Reading mutations in a minibinder against a DjlA domain

A methionine, with its flexible, sulfur-bearing side chain, lies amid the helices of the binding site studied here. The target is the Co-chaperone DjlA N-terminal domain-containing protein from Hahellaceae, and the binder is a 69-residue design with two helices. All structures and effects on binding come from prediction, not from experiment.

Target: MLTKFLDALCNGSTTDRSEQKHSLEVLTAAMLYQVARVDMAIDAAELARIRSFVDNTFSLAAGELEQCMDEAASLADNATSLYELTSELNKALDAADRYGIIENMWLVALADGQIDKYEEQVIRRSSELLYVPHGEFIRARHAAEAKSTASPTA

Starting binder: VGDEDDSDNSAAIRKLRRRIRLLKLFAALLLALFKSAGVSDEKIERLVDFFSSLADAYQSKMEKIKRKS

Predicted starting complex, target first:
């Protein structure tokens, strides 16, 4: 899996880039699409909001915007958008930074007062994909709990 | 269009509340991605503003459902 990704990057074809690695705009749209689809259906207003955000933020040409949204929908439909996003984070970040992401996700989840099982599953899957060992995943939760009781801004 | 039953309205509210919760988690991941990509503070602010706007849209949908009940 990782080896195939690295091979695709080294081969460097512009046509193949959209199939073998994903731009920031595609990953952004895919993650937002994933949120809107978590319980089955995205409505047209939600899709229009996501589309407008991508268009305004990344300044894509109209043909490029359509291609971006189609690619993002495909990632979300195949439930691979989280894997692709964390793959890019792994390229850019070291282990300490990746641990910090998991701790921050616990902090965000705890800010709402309760963590449901679905939220925990997302954090757990992110931890696996970011190569955060299970002991560190548990440590990050405890660290976030301690910060939540001491200071919400920590 | 069958979402006028009280049990359907309760399920719709739970789904929208779950979207708001998950939006915050995915926002944390996307913010990390934007920062690692070195994007400008302006783009990061646009992302934060969009999360707030989308959360407000979900909240507004929940309020409309509550008004109908």
């Amino acid at each position: 899996m990782l080896t195939k990704f690295l091979d695709a990057l080294c081969n460097g074809s512009t046509t193949d880039r959209s199939e073998q690695k994903h731009s920031l705009e595609v990953l952004t749209a895919a993650m937002l699409y994933q949120v809107a689809r978590v319980d089955m259906a995205i409505d047209a207003a939600e899709l229009a909001r996501i589309r407008s955000f991508v268009d305004n933020t990344f300044s894509l040409a109209a043909g490029e915007l359509e291609q971006c949204m189609d690619e993002a929908a495909s990632l979300a439909d195949n439930a691979t958008s989280l894997y692709e996003l964390t793959s890019e984070l792994n390229k850019a970040l070291d282990a300490a930074d990746r641990y910090g992401i998991i701790e921050n996700m616990w902090l965000v989840a705890l800010a709402d007062g309760q963590i449901d099982k679905y939220e925990e599953q997302v954090i757990r899957r992110s931890s696996e994909l970011l190569y955060v060992p299970h002991g560190e995943f548990i440590r990050a939760r405890h660290a976030a709990e301690a910060k939540s009781t001491a200071s919400p801004t920590a | 269009v069958g979402d006028e039953d009280d049990s359907d309205n309760s399920a719709a509210i739970r789904k929208l509340r779950r979207r708001i919760r998950l939006l915050k988690l995915f926002a944390a991941l996307l913010l990390a991605l934007f920062k690692s990509a070195g994007v400008s503070d302006e783009k990061i602010e646009r992302l934060v503003d969009f999360f707030s706007s989308l959360a407000d849209a979900y909240q507004s949908k929940m309020e409309k459902i509550k008004r109908k009940s």

Each mutant is built on and compared with the reference, the best design so far. Mutations are always in the binder, and the residues they touch belong to the target.

Mutant 1. In the first helix, Leu16 has no lasting contact, while Lys24 touches target Val108 and forms a salt bridge with Asp112. What do Leu16Tyr and Lys24Leu do? Result: The pair is predicted to be neutral. The new leucine keeps Val108, and binder Arg21 takes over the bridge, perhaps compensating.

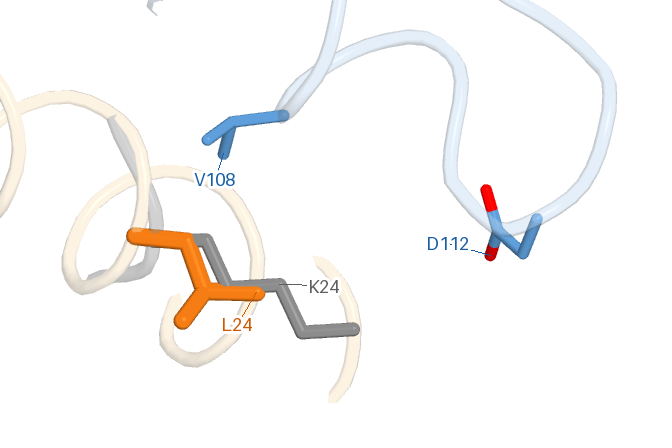
Lys24Leu beside Val108 and Asp112, with the old side chain gray, the new one orange and target residues blue. Here and below, any dashes link polar atoms that lie close in one sampled model; the description keeps to bonds found in a majority of the models.

Mutant 2. Leu25 nestles among target Met105, Val108, Glu119, Val122 and Ile123, and Phe34 meets Leu24, Thr28 and Phe58. How do Leu25Thr and Phe34Thr fare? Result: They are predicted to be very harmful, and the binder cannot be placed reliably. Small, polar threonines probably fill these greasy sites poorly.

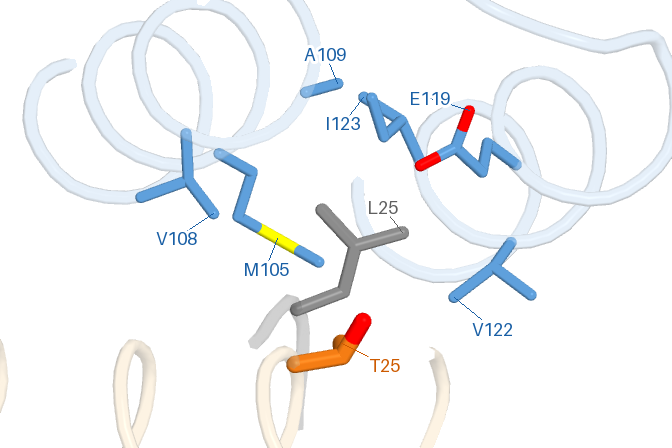
Leu25Thr laid onto the reference pose, near Met105, Val122 and Ile123.

Mutant 3. Leu23 rests on target Val35, and Phe26 on Met31, Gln34, Val35 and Val122. What follows from Leu23Pro and Phe26Val? Result: The change is predicted to be harmless, although proline usually strains helices. Pro23 retains Val35, and Val26 retains Met31 and Val35, suggesting that the ring is dispensable.

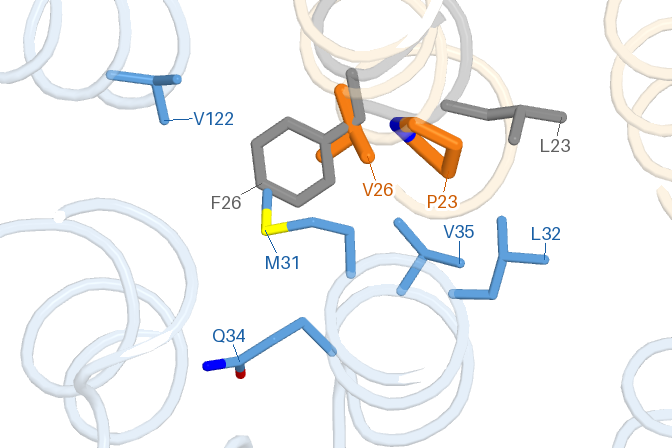
Phe26Val and Leu23Pro with Met31, Gln34, Val35 and Val122.

Mutant 4. Leu25 occupies its pocket by target Met105, and Lys43, in the second helix, touches Thr57. What about Leu25Lys with Lys43Glu? Result: The effect is predicted to be strongly deleterious, with no dependable binding pose. Burying a charge at 25 is the likely problem, though Glu43 may contribute.

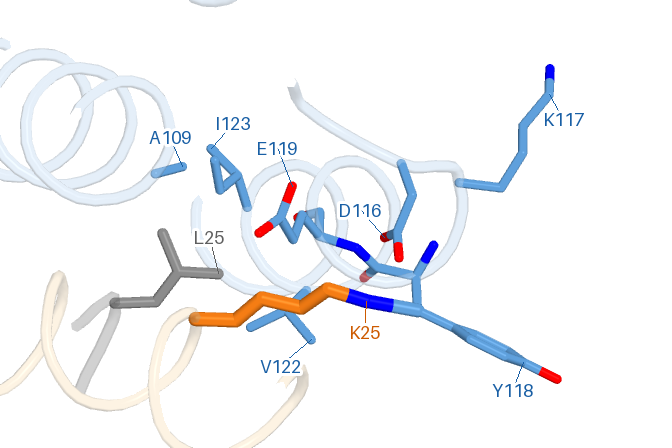
Leu25Lys near Glu119, Val122 and Ile123.

Mutant 5. Arg18 lies on target Tyr118, while Ala28 only grazes Asn104 and Met105. What comes of Arg18Gln and Ala28Val? Result: The pair is predicted to be beneficial and becomes the reference. Gln18 adds Val38, and Val28 settles against Asn104, Met105 and Val108. Valine plausibly fills spare room, but the two effects cannot be separated.

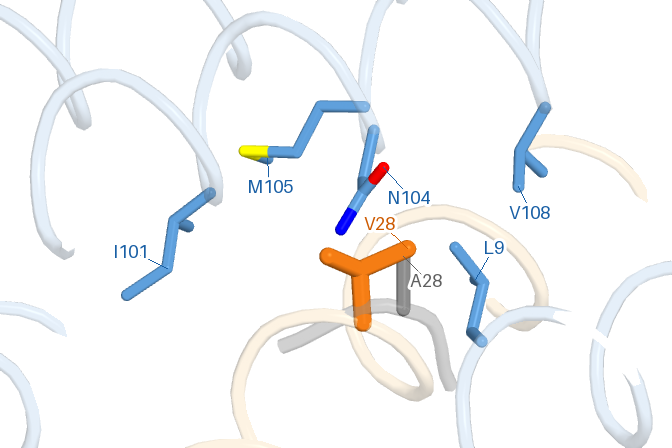
Ala28Val with Asn104, Met105 and Val108.

Mutant 6. Gln18 touches target Val38 and Tyr118; Leu30 touches Thr28, Met31, Leu32 and Leu85; Phe50 touches Leu32, Arg49, Ile50 and Phe53. How do Gln18Trp, Leu30His and Phe50Trp compare? Result: Together they are predicted to be very harmful. Trp18 only brushes Asp116, and Trp50 loses Arg49 and Ile50. His30 hydrogen-bonds to Thr28, which may not repay burying a polar ring.

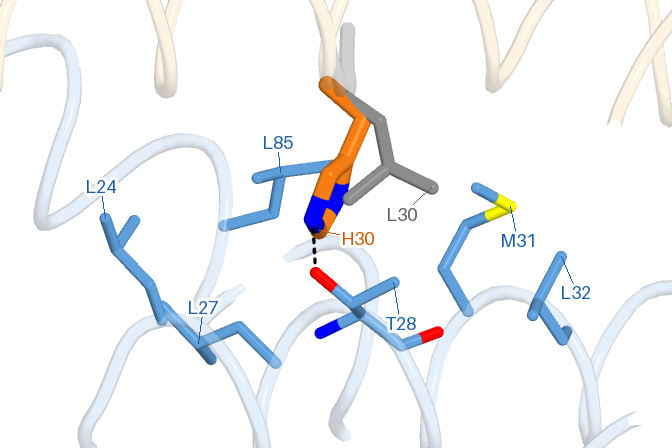
Leu30His among Thr28, Met31, Leu32 and Leu85.

Mutant 7. Phe26 now lies against target Met31 and Val35, and Ala57 skims Arg49. What happens with Phe26Ser and Ala57Gln? Result: The mutant is predicted to be highly deleterious. The binder docks differently, with Ser26 touching Ile101 and hydrogen-bonding to Asn104, and Gln57 lacking a partner. The contacts do not explain the shift.

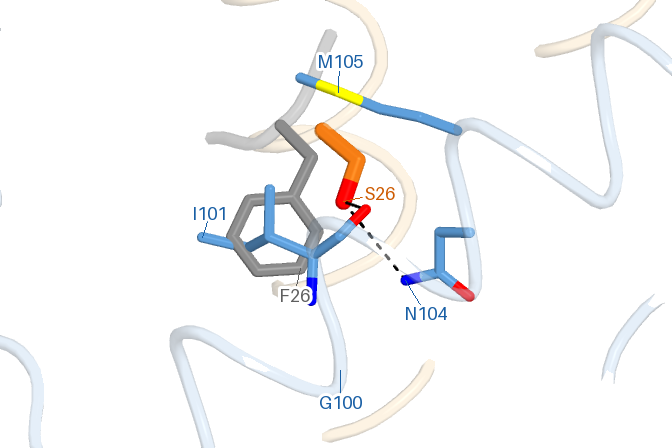
Phe26Ser near Ile101 and Asn104, with the old binder laid onto the new pose.

Mutant 8. Leu31 touches target Leu6, Gly38 in the loop grazes Arg17, and Arg46 rests on Thr57. Do Leu31Glu, Gly38Asp and Arg46Lys matter? Result: The trio is predicted to be neutral. Neither acid makes a lasting contact, suggesting peripheral positions. Lys46 keeps Thr57 and hydrogen-bonds to the Asn56 backbone.

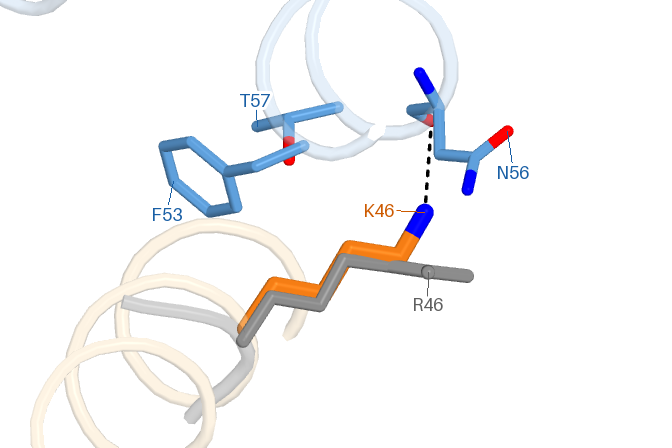
Arg46Lys beside Asn56 and Thr57.

Mutant 9. Leu25 contacts target Met105, Glu119, Val122 and Ile123, and Leu30 contacts Thr28, Met31, Leu32 and Leu85. What is the effect of Leu25Ile and Leu30Ala? Result: It is predicted to be harmful. Ile25 loses Val122 and Ile123, and Ala30 keeps only Met31. Both are nonpolar, so shape and reach seem to matter too.

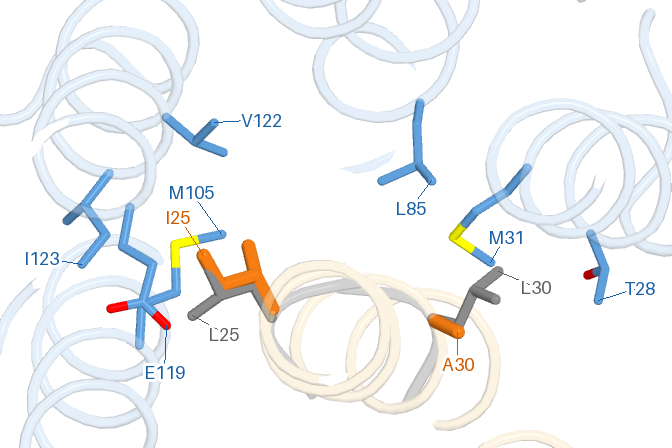
Leu25Ile and Leu30Ala with Met31, Leu85, Met105, Val122 and Ile123.

Mutant 10. Lys15 scarcely meets target Asp39, and Ala37 scarcely meets Arg17 and Leu24. What do Lys15Ile and Ala37Arg bring? Result: They are predicted to be helpful and are carried forward. Ile15 leans on Asp39, while Arg37 forms a salt bridge with Glu88. That new charge pair is a plausible cause, though it is not tested alone.

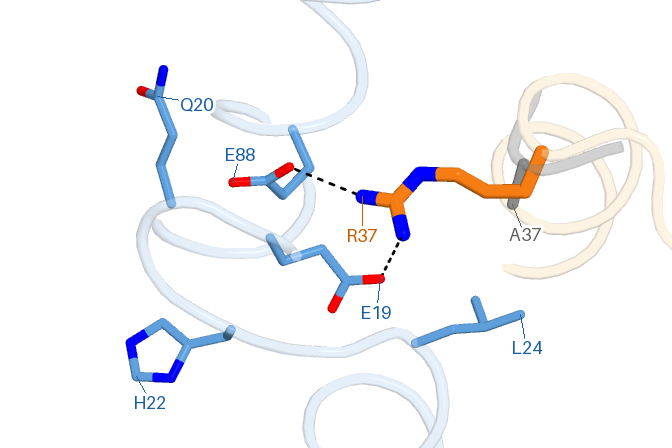
Ala37Arg near His22, Leu24 and Glu88.

Mutant 11. Leu29 touches target Leu85 and Met105, Ala32 touches Ile101, and Lys61 pairs with Asp43. How do Leu29Met, Ala32Thr and Lys61Arg fare? Result: This set is predicted to be neutral. Met29 adds Leu82 and Leu89, and Thr32 adds Leu89 and Leu93. Losing the Asp43 bridge and some packing by binder Leu33 and Phe34 may offset those gains.

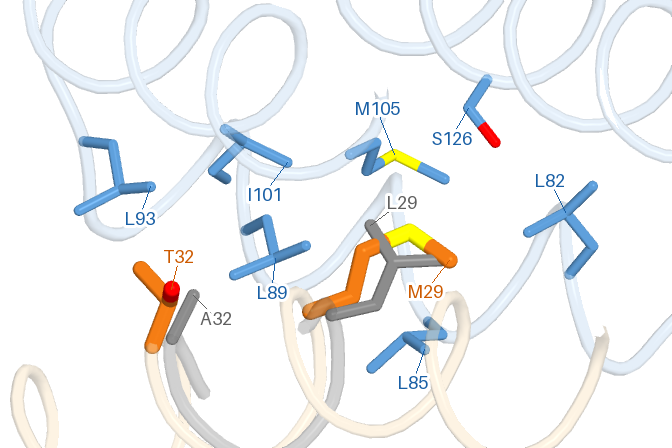
Leu29Met and Ala32Thr with Leu82, Leu89, Leu93 and Ile101.

Mutant 12. Arg14 has no regular partner, and Leu29 sits against target Leu85 and Met105. What about Arg14Glu with Leu29Phe? Result: The combination is predicted to be severely deleterious. Phe29 reaches further, including Leu82, Thr86 and Ser126, but binder Gln18 loses Tyr118 and Leu22 loses Val122. The ring may displace the helix, and Glu14 may repel nearby Asp116.

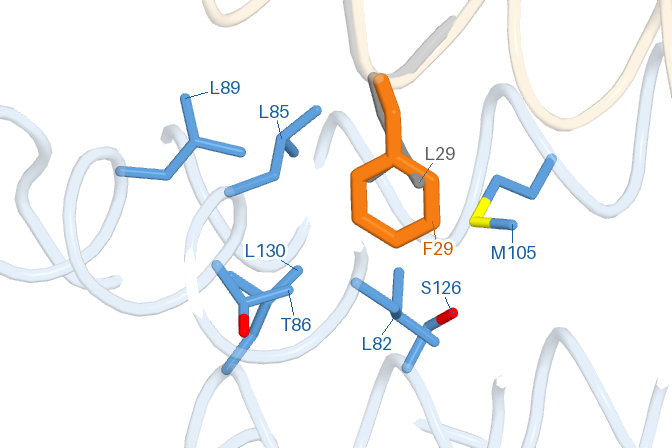
Leu29Phe among Leu82, Leu85, Thr86, Met105 and Ser126.

Mutant 13. Gln18 touches target Tyr118, Leu29 touches Leu85 and Met105, and Leu30 touches Thr28, Met31 and Leu85. What follows from Gln18Trp, Leu29Trp and Leu30Ser? Result: These are predicted to be harmful. Both tryptophans spread over more target surface, yet Ser30 only grazes Met31, and binder Arg19 loses its Glu46 bridge. Added bulk apparently cannot make up for the losses.

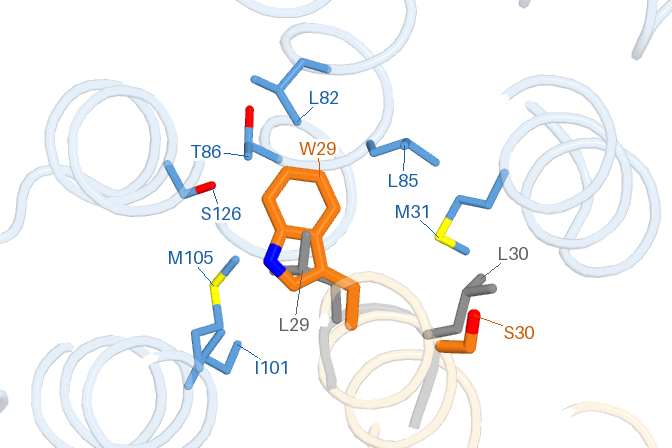
Leu29Trp and Leu30Ser with Met31, Leu85 and Met105.

Mutant 14. Ser7 has no steady contact, Leu23 meets target Val35, and Phe26 meets Met31, Gln34 and Val35. What do Ser7Arg, Leu23Ala and Phe26Ser do? Result: All three together are predicted to be harmless. Arg7 stays free, and Ala23 and Ser26 keep only faint contact. Losing the ring therefore seems insufficient to explain mutant 7.

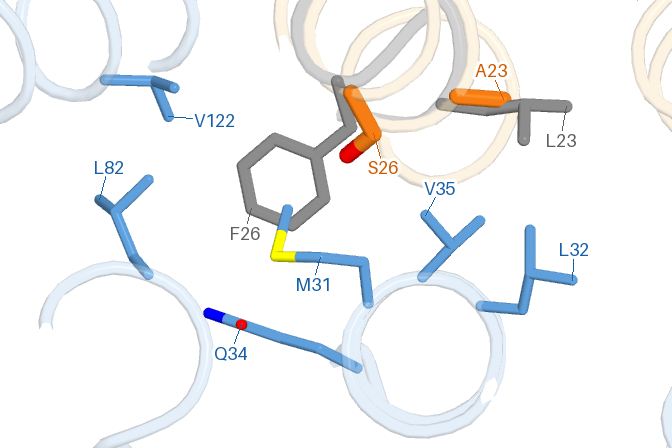
Phe26Ser and Leu23Ala beside Met31, Gln34 and Val35.

Mutant 15. Leu25 and Leu29 share target Met105, while Phe50 contacts Leu32, Arg49, Ile50 and Phe53. How do Leu25Phe, Leu29Trp and Phe50Val compare? Result: The mutant is predicted to be deleterious. Both rings gain neighbors, but Val50 loses Arg49 and Ile50, and binder Gln18 and Leu22 again lose Tyr118 and Val122. Crowding in one place and underfilling in another could both contribute.

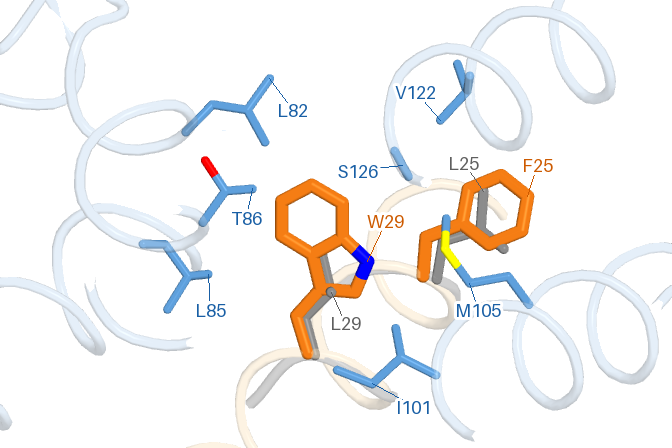
Leu29Trp and Leu25Phe with Leu85, Met105, Val122 and Ser126.

Mutant 16. Arg37 pairs with target Glu88, Lys43 touches Thr57, and Ala57 skims Arg49. What comes of Arg37Lys, Lys43Pro and Ala57Met? Result: The outcome is predicted to be neutral. Pro43 largely leaves Thr57, and Met57 lies along Glu46 and Arg49. Lys37 preserves the bridge, suggesting that either positive side chain serves.

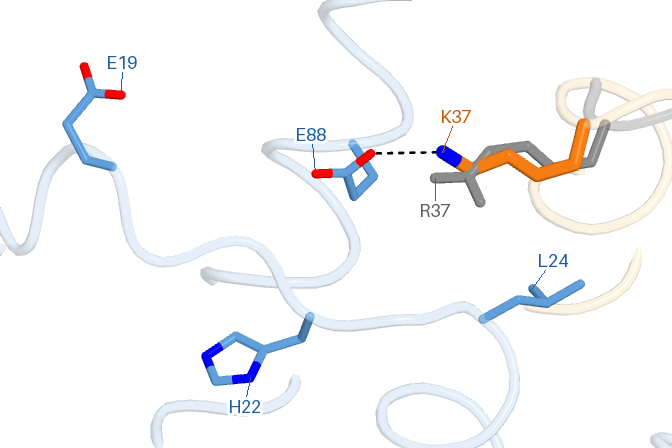
Arg37Lys beside Glu88.

Mutant 17. Arg21 pairs with target Asp116 and touches Glu119, while Leu54 brushes Leu32 and Arg49. Do Arg21Ala and Leu54Met matter? Result: They are predicted to be harmless. Ala21 touches Tyr118 and Glu119, and Met54 stays marginal. The lost bridge may be worth little because water competes for surface charges.

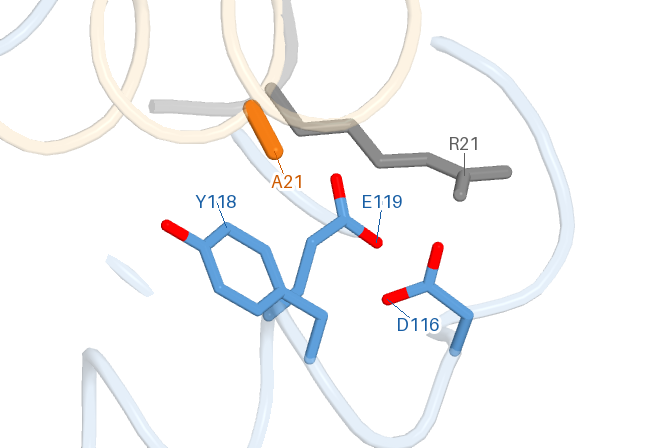
Arg21Ala near Asp116, Tyr118 and Glu119.

Mutant 18. Arg19 lies along target Val35, Ala36 and Val38, bonding to the Ala36 backbone and Glu46. Leu29 touches Leu85 and Met105, and the loop's Val39 grazes Leu24. What about Arg19Lys, Leu29Met and Val39Ser? Result: The set is predicted to be beneficial and becomes the reference. Lys19 and Ser39 keep the old contacts, while Met29 adds Leu82 and Leu89. Flexible methionine may fit well, but it does the same in neutral mutant 11, so the cause remains uncertain.

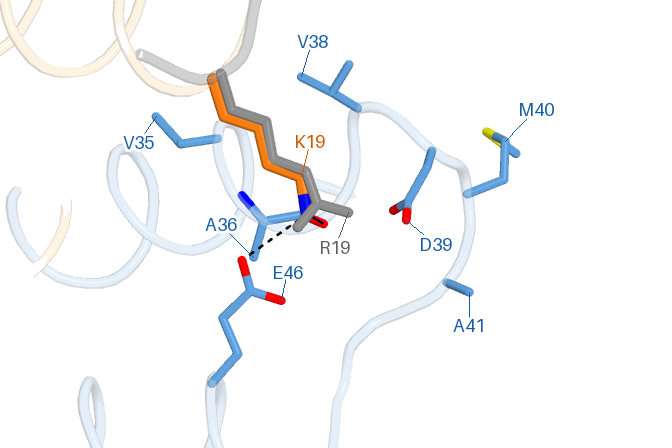
Arg19Lys with Val35, Ala36, Val38 and Glu46.

Mutant 18 is the best design overall, predicted to be far better than the start, with a confidently modelled interface. It carries Lys15Ile, Arg18Gln, Arg19Lys, Ala28Val, Leu29Met, Ala37Arg and Val39Ser.

Final binder: VGDEDDSDNSAAIRILRQKIRLLKLFAVMLLALFKSRGSSDEKIERLVDFFSSLADAYQSKMEKIKRKS

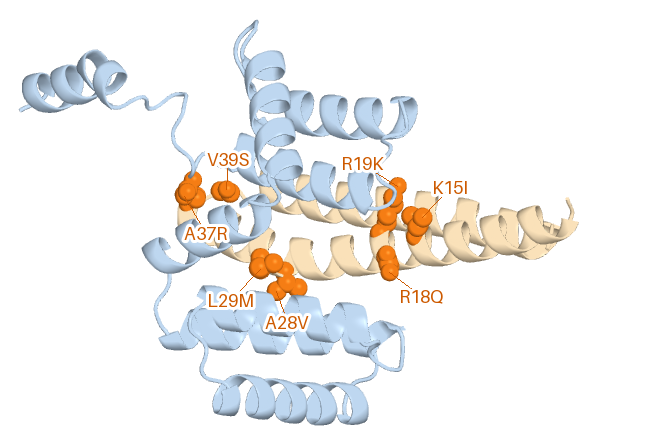
The final complex, with the target pale blue, the binder pale orange and changed side chains as orange spheres.

What does this target want from a binder? Although every mutation is tested in combination, the predictions favor a closely fitted nonpolar face: leucine at binder position 25 against target Met105, Val122 and Ile123, leucine at 30 against Met31 and Leu85, valine at 28, and methionine or leucine at 29. Leu33, Phe34 and Phe50 extend that face in the best model. Around it, they favor positive side chains at 19 and 37, facing target Glu46 and Glu88, while positions 21, 23, 24 and 26 appear more forgiving. They disfavor polar or differently shaped side chains at 25 and 30, aromatic rings at 29 and tryptophan at 18, even when these touch more of the target.